# Reading an acidic patch: a guided tour of one antibody against GreA

In the middle of this binding site sits a glutamate with more glutamates on either side of it, a short run of negative charge on the protein's surface. What should an antibody place against it? The target is the transcription elongation factor GreA, from Gammaproteobacteria, which helps stalled RNA polymerase restart. No structure or binding outcome here was measured; all of them are computed.

The target, which may be one domain of the protein: MIIGQSRYENWITARWRDCLIQASEAIKQEQRDQLATRIAMATVVETDEIMESRVQFGSRVTVFGIEEEEEQSFQIVSRDESVSGHGLLDQGSPLAQALFGAREGDVVRVLLANGSNSDYEVTHIRKPY

The starting antibody, heavy chain (HC) and light chain (LC): VH: QVQLQQSGPELVRPGASVKMSCKASGYTFTNHRIHWVKQRPGQALEWIGMINSLNGKPTLNQKFRGKATLNVDKSSNTAYMQLSSLTSEDSAVYYCARFPENVHYWGQGTTLTVSS VL: DIQMTQSPASLSASVGETVTITCRASENKETKLTWYQQKQGKSPQLLVYNINNLAEGVPSRFSGSGSGTQFSLKINSLQPEDFGGYFCQHRYLLTRTFGGGTKLEVK

Predicted complex (target, then binder):
């Protein structure tokens, strides 16, 4: 197991790809070509490729924090997209890593830095908006 | 202020069913689960189960399967518990509650008396 | 299924004394143990969460400890308001189990 490397390191959502293309219209040609190369090297996930049977990159997920006793919802996205708005979870985060492959009703465990566990039940898996 | 307001006392005959309510306020109802707890006079607390306020899915203590049915009405921020086939063993105070890690909220309790 | 054995079932003590109440879990399941106080006719009140953390407003004379299957609530220098019922609660994933309770009475 390679520590620090995520399952979906070079993946982006179709929404983020479109956002980057739109943003490229405001930058100079040199930078535009560099951005186009980065987009071309990424694995783009289209909405219709996202299934609701298991958590994957791009899934919109609701979890129940068993310790917090609180429901929370997010879409699992790339690190760069995750900092662009609310309700977005970095695919590289410990929670996202624990969620990949889970089905509705599964309980996943995240090991915290202090050695204790934080447990989550997957309550909903949906396609992105 | 988080509040859980429970329905009033019930006096019922053996064999009947009863439905009690727990109206929540002061928080986003669908973000938190509601627990139900039984306490017979002078006895320990028993966890009955909890219900997911968002999708209505219950998690029940096996002891109460077939006895208790949990529901929610999101439009009124209200959780319900129905108890069936009542016996004198069901006479108790029933609480609804929320159990966040460091702060717990309890309803005031609903007293159920099953009397022949 | 985890069973919680709480002891003693009742305890008599005087103001100023120190008492200890214990809960034992039937299995070690990385217990998230909670302690409650319950006055007669009232809803339970949170004292200690996650083994040893005092809830907001709880006096420092209360303390929780334990690991594995053995857990304790200690009350130093009892005050008149400390008499009443005490319960532990075990949480494992989605399920919860209460201990049998301890009635703390004035001697």

Residues are numbered sequentially along each chain as shown, not by an antibody scheme.

The acidic run is target E67 to E71, and E69 is its centre. In the starting model, HC H32 hydrogen-bonds to the backbone of target E69, HC H35 hydrogen-bonds to E69 as well, and LC R96 forms a salt bridge with it. Nearby, HC R33 pairs with target E71 and E121, while LC K32 and LC R91 both pair with E67. The site is not all charge: LC L94 rests on target F64, I66 and E121. At the edge, LC E30 pairs with a positive target residue, R109.

Each step below changes the parent, meaning the best design so far. Try to answer each question before reading on.

## Step 1: HC N31G/F99E

A colleague suspects that HC N31G/F99E, one mutation in CDR-H1 and one in CDR-H3, binds the target more poorly than the parent. Is the colleague right?

Result: Yes, and by a large margin, according to the prediction. The parent stays. In it, the backbone of HC N31 hydrogen-bonds with target E71, and HC F99 lightly touches E69. The model offers no trustworthy placement for either new residue. The two mutations cannot be separated, but a likely problem is that F99E brings a negative charge towards a glutamate.

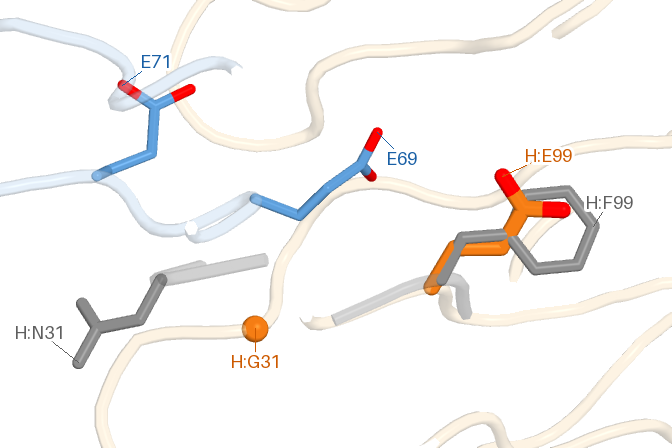
HC N31G/F99E laid onto the earlier design's pose, with old side chains in gray, new ones in orange and target E69 and E71 in blue. In every panel, a dashed line is a polar contact in that particular model; the text goes by what most predictions agree on, which may be fewer bonds.

## Step 2: LC K32Y

How does LC K32Y, in CDR-L1, change the predicted favourability of binding?

Result: It goes down, a plain loss in the prediction, so the parent keeps its lysine. LC K32 forms a salt bridge with target E67. Tyrosine has no positive charge with which to replace that pairing, which probably accounts for at least part of the loss. Where the tyrosine itself ends up is not reliably modelled.

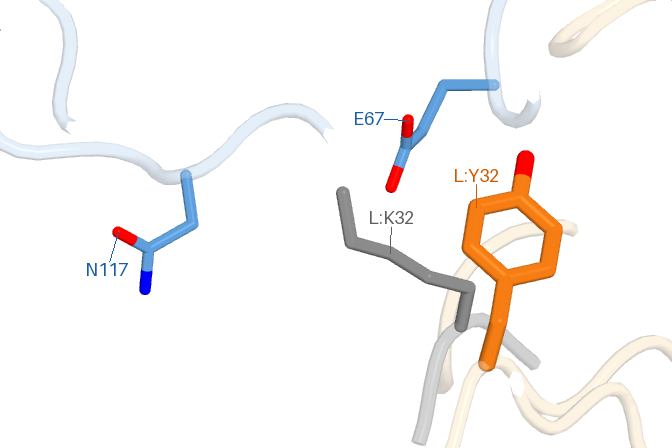
Close-up of LC K32Y with target E67 and N117.

## Step 3: LC R91L/R96K

Both of these mutations are in CDR-L3. Is LC R91L/R96K a favourable change for binding the target?

Result: No, it is predicted to be strongly unfavourable, and the parent is kept. LC R91 packs against target I66 and pairs with E67, while LC R96 pairs with E69. R91L removes a positive charge and R96K retains one, so the lost charge at 91 is a reasonable suspect. The pair was tested together, though, and neither new side chain has a dependable position in the model.

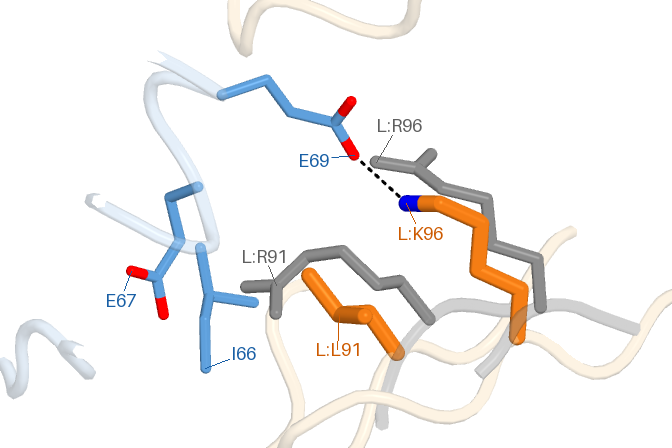
Close-up of LC R91L/R96K with target I66, E67 and E69.

## Step 4: LC L94K

The site is rich in glutamates, so another lysine may sound attractive. Does LC L94K, in CDR-L3, impair binding to the target?

Result: Yes, binding is predicted to be badly impaired, and the leucine stays. LC L94 packs on target F64, I66 and E121. The model cannot place the lysine with confidence. A charged side chain is probably a poor partner for F64 and I66, even with E121 close by.

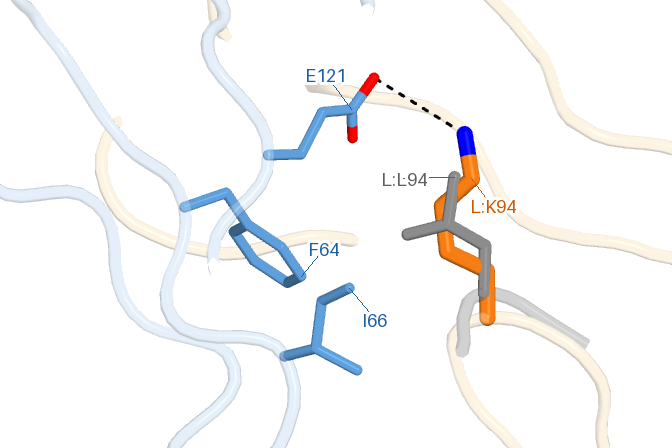
Close-up of LC L94K with target F64, I66 and E121.

## Step 5: HC E101R

The colleague now doubts HC E101R, a charge reversal in CDR-H3, and expects it to bind more poorly than the parent. Is that so?

Result: No, it is predicted to bind far more strongly, and HC E101R is carried forward in the new parent. The old glutamate makes only slight contact with target E67 and E68. The arginine forms salt bridges with both and packs on them, and its backbone hydrogen-bonds with E67. Elsewhere, LC N50 gains a hydrogen bond to E67, while LC K32 gives up its salt bridge there. Replacing a negative charge with a positive one beside two glutamates is the likely main reason.

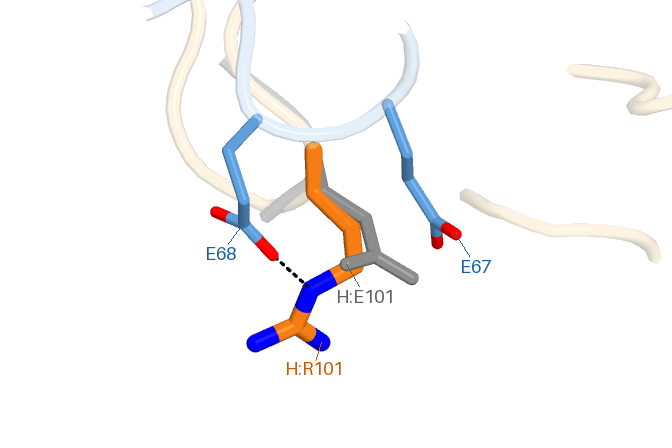
Close-up of HC E101R with target E67 and E68.

## Step 6: HC N52R/R101Y

How is the predicted favourability of binding affected by HC N52R/R101Y, which adds an arginine in CDR-H2 and removes the one in CDR-H3?

Result: It goes down sharply in the prediction, and the parent stands. HC N52 has only light contact with target E71 and T123, whereas R52 gains a salt bridge with E121. HC Y101 keeps the backbone hydrogen bond and the packing on E67, but loses the salt bridges with E67 and E68. The LC N50 hydrogen bond to E67 and the packing of LC L94 on F64 go too. The new charge pair evidently does not make up for the losses, although the share of each mutation is unknown.

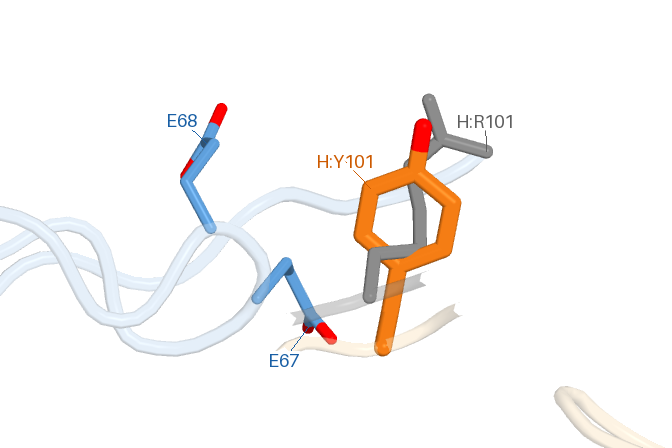
Close-up of HC R101Y with target E67 and E68.

## Step 7: LC E30Y

Here the binder residue is the acid and the target residue is the base. Is LC E30Y, in CDR-L1, a favourable change for binding?

Result: No, it is predicted to be unfavourable, a plain loss, and the glutamate remains in the parent. LC E30 forms a salt bridge with target R109; the tyrosine only brushes against that arginine. Losing the negative charge is the likely cost.

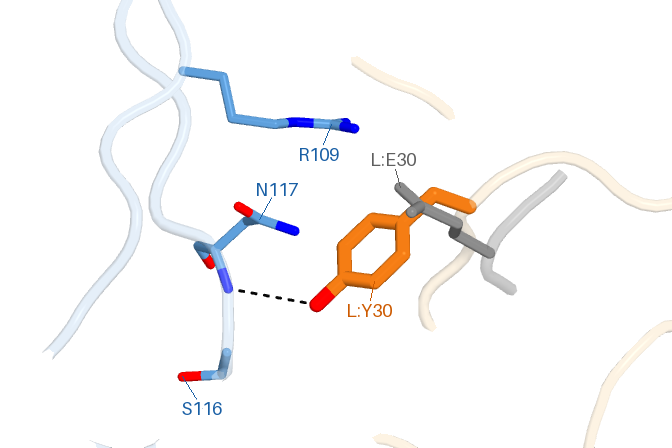
Close-up of LC E30Y with target R109, S116 and N117.

## Step 8: HC H32N

Does HC H32N, which swaps one polar side chain for a smaller one in CDR-H1, impair binding to the target?

Result: Yes, the predicted impairment is large, and the histidine is kept. The side chain of HC H32 hydrogen-bonds to the backbone of target E69 and packs on E70. No convincing position emerges for the asparagine. It is polar too, but smaller and without an aromatic ring, so it may be unable to fill both roles.

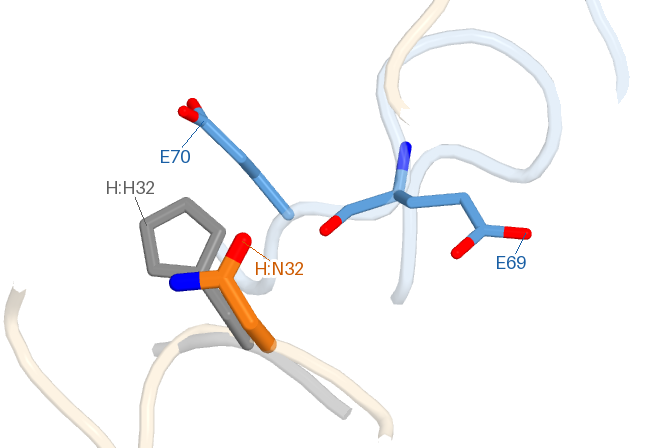
Close-up of HC H32N with target E69 and E70.

## Step 9: HC T30R/LC E30D

These two mutations share a number but sit on different chains, each in its first CDR. Does HC T30R/LC E30D bind more poorly than the parent, as the colleague believes?

Result: No, binding is predicted to be comparable, and the parent is left unchanged. HC R30 touches target E71 as lightly as HC T30 does. LC D30 keeps the salt bridge with R109, which fits the idea that a negative charge is what matters there. Because the mutations were made together, small opposing effects cannot be excluded.

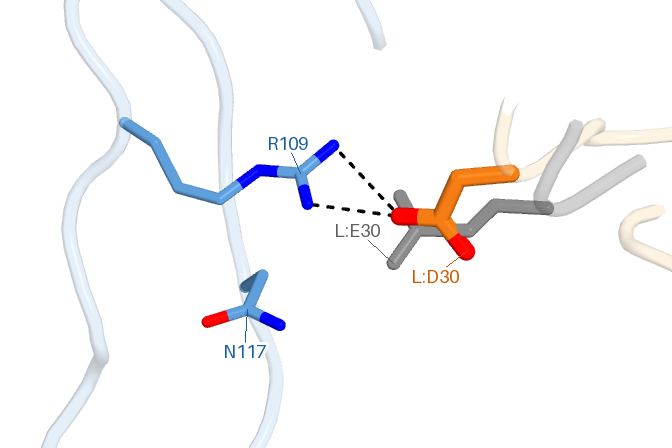
Close-up of LC E30D with target R109 and N117.

## Step 10: HC L54E

What happens to the predicted favourability of binding with HC L54E, in CDR-H2?

Result: It is essentially unaffected in the prediction, so the parent keeps its leucine. HC L54 makes only slight contact with target T62 and H124, and the glutamate has no lasting contact with the target at all. With so little to lose, a neutral outcome is unsurprising.

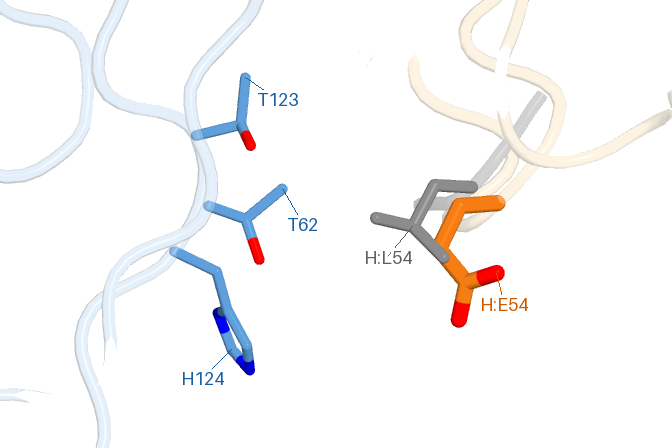
Close-up of HC L54E with target T62, T123 and H124.

## Step 11: HC F99Y

Tyrosine is phenylalanine with a hydroxyl added. Is HC F99Y, in CDR-H3, a favourable change for binding?

Result: No, it is predicted to be strongly unfavourable, and the phenylalanine stays. HC F99 lightly touches target E67 and E69, while Y99 packs on E69, which on its own looks like a gain. However, the backbone hydrogen bond between HC R101 and E67 disappears. The added polar group may disturb the loop, but these contacts alone do not fully explain so large a drop.

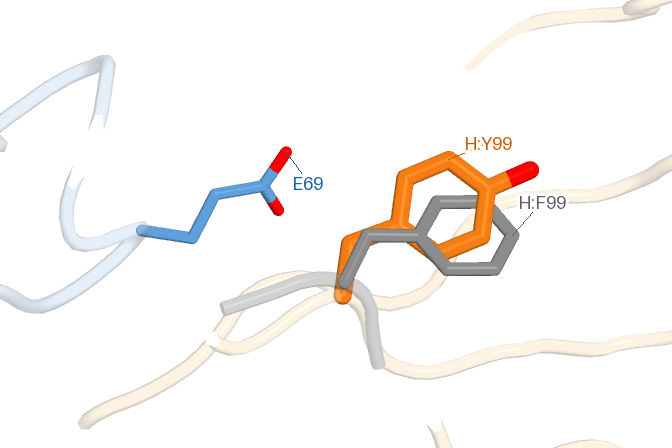
Close-up of HC F99Y with target E69.

## Step 12: LC E30Q/L94I

Both replacements resemble the originals in size. Does LC E30Q/L94I, in CDR-L1 and CDR-L3, impair binding?

Result: Yes, severely, by the prediction, and neither mutation is adopted. LC E30 pairs with target R109, and LC L94 packs on F64, I66 and E121. The model settles on no reliable arrangement for either replacement. Glutamine is neutral and so cannot form the salt bridge, while isoleucine is still greasy but differently shaped. How the loss divides between them is unknown.

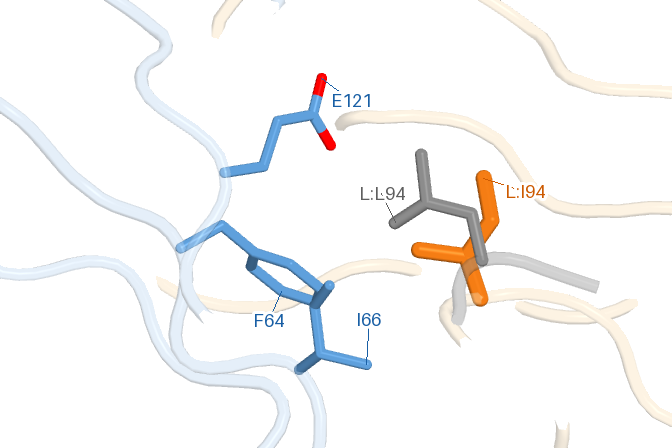
Close-up of LC L94I with target F64, I66 and E121.

## Step 13: HC N55I/P100G

The colleague expects HC N55I/P100G, in CDR-H2 and CDR-H3, to bind the target more weakly than the parent. Do you agree?

Result: The prediction does not: binding is expected to be stronger, a plain gain, and both mutations enter the new parent. HC N55 only skims target T123 and H124, whereas I55 packs on both. Its neighbour HC L54 now packs on T62, while HC H35 no longer packs on E69. HC G100 touches E67, E68 and E69 as lightly as the proline did. The larger nonpolar side chain at 55 is a plausible source of the gain, but the pair was never split.

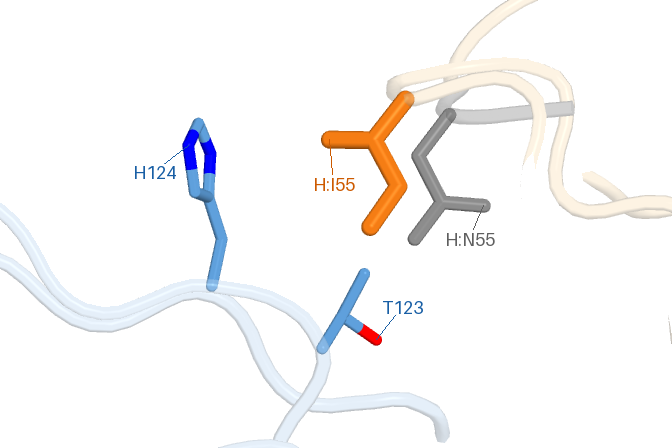
Close-up of HC N55I with target T123 and H124.

## Step 14: HC N31K

How does HC N31K, in CDR-H1, alter the predicted favourability of binding?

Result: It leaves it about the same in the prediction, and the parent keeps its asparagine. HC N31 reaches target E71 through a backbone hydrogen bond, and K31 makes the same bond. Since the backbone does the work, changing the side chain probably matters little, and the lysine shows no new salt bridge.

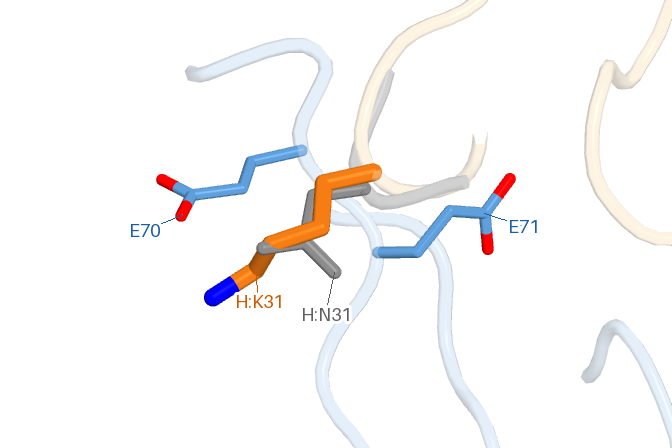
Close-up of HC N31K with target E70 and E71.

## Step 15: LC R91G/L94A

Is LC R91G/L94A, which trims two neighbouring side chains in CDR-L3, a favourable change for binding?

Result: No, it is predicted to be highly unfavourable, and the parent is retained. In this parent LC R91 packs on target E67, and LC L94 covers F64, I66 and E121. Neither shortened residue has a pose worth trusting. The probable reason is lost bulk, since glycine and alanine can cover much less of the target, though the two losses cannot be told apart.

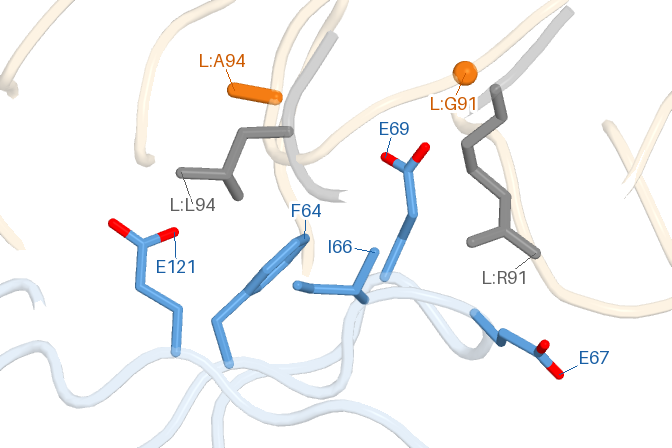
Close-up of LC R91G/L94A with target F64, I66, E67, E69 and E121.

## Step 16: LC N50T

Does LC N50T, in CDR-L2, impair binding of the antibody to the target?

Result: No, binding is predicted to be left intact, and the parent stays as it is. LC N50 hydrogen-bonds to target E67, while T50 has only a glancing contact there. The bond seems dispensable, perhaps because the charged HC R101 already engages E67.

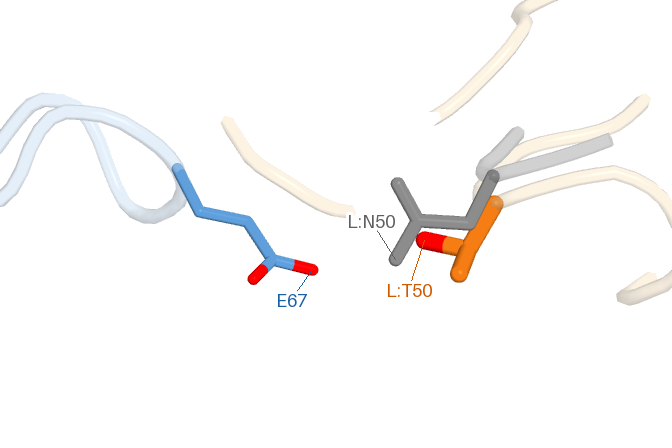
Close-up of LC N50T with target E67.

## Step 17: HC N52A

Would HC N52A, a cut to a small nonpolar side chain in CDR-H2, bind more poorly than the parent, as the colleague thinks?

Result: No, it is predicted to bind more strongly, a plain gain, and HC N52A joins the parent. Asparagine and alanine alike make just slight contact with target E71 and T123, so the listed contacts do not explain the improvement. One possibility is that a polar side chain gains too little here to repay the water it gives up.

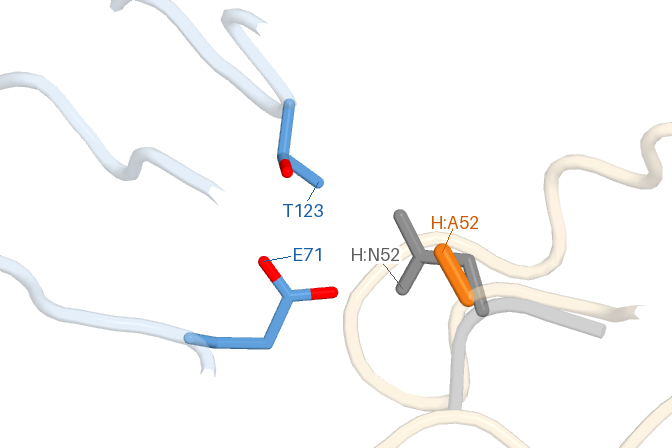
Close-up of HC N52A with target E71 and T123.

## The design at the end

The best design overall is the parent from the last step. It carries HC N52A, N55I, P100G and E101R, with the light chain unchanged, and is predicted to bind far better than the starting antibody.

The final antibody, heavy and light chains: VH: QVQLQQSGPELVRPGASVKMSCKASGYTFTNHRIHWVKQRPGQALEWIGMIASLIGKPTLNQKFRGKATLNVDKSSNTAYMQLSSLTSEDSAVYYCARFGRNVHYWGQGTTLTVSS VL: DIQMTQSPASLSASVGETVTITCRASENKETKLTWYQQKQGKSPQLLVYNINNLAEGVPSRFSGSGSGTQFSLKINSLQPEDFGGYFCQHRYLLTRTFGGGTKLEVK

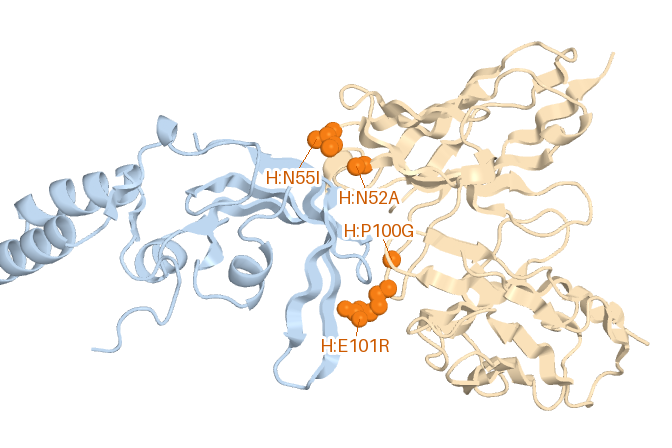
The whole final complex, with the target in pale blue, the binder in pale orange and the side chains that differ from the start as orange spheres.

## What this target wants from a binder

Above all, the predictions favor positive charge facing the acidic run. HC R101 is the clearest case: arginine there engages target E67 and E68, and glutamate is far worse. LC R91 and LC R96 also look worth keeping, although R91 was only ever changed alongside another residue, and R96 was tested once, as lysine, in such a pair. LC K32 mattered before HC R101 arrived; it was not retested afterwards.

Charge has to match its surroundings. At LC 30, opposite target R109, the predictions favor an acid: aspartate does about as well as glutamate, while tyrosine does worse. At LC 94, over F64 and I66, they favor leucine. Lysine is far worse, and isoleucine and alanine did badly in pairs that leave their own share uncertain.

In the heavy chain, the predictions favor histidine at 32, for target E69 and E70, and phenylalanine at 99, where even tyrosine costs a great deal. At 31 the backbone bond to E71 counts for more than the side chain, as asparagine and lysine score alike. Near T123 and H124, a nonpolar residue at 55 looks helpful, with the caveat that it arrived together with P100G. Small alanine is favored at 52, for reasons the contacts do not show.

What to avoid, then, is negative charge facing the glutamates, positive charge over the greasy patch, and trimming the light-chain residues that cover it. A new salt bridge is no guarantee either: the one gained by HC R52 came in a variant that was predicted to be far worse overall.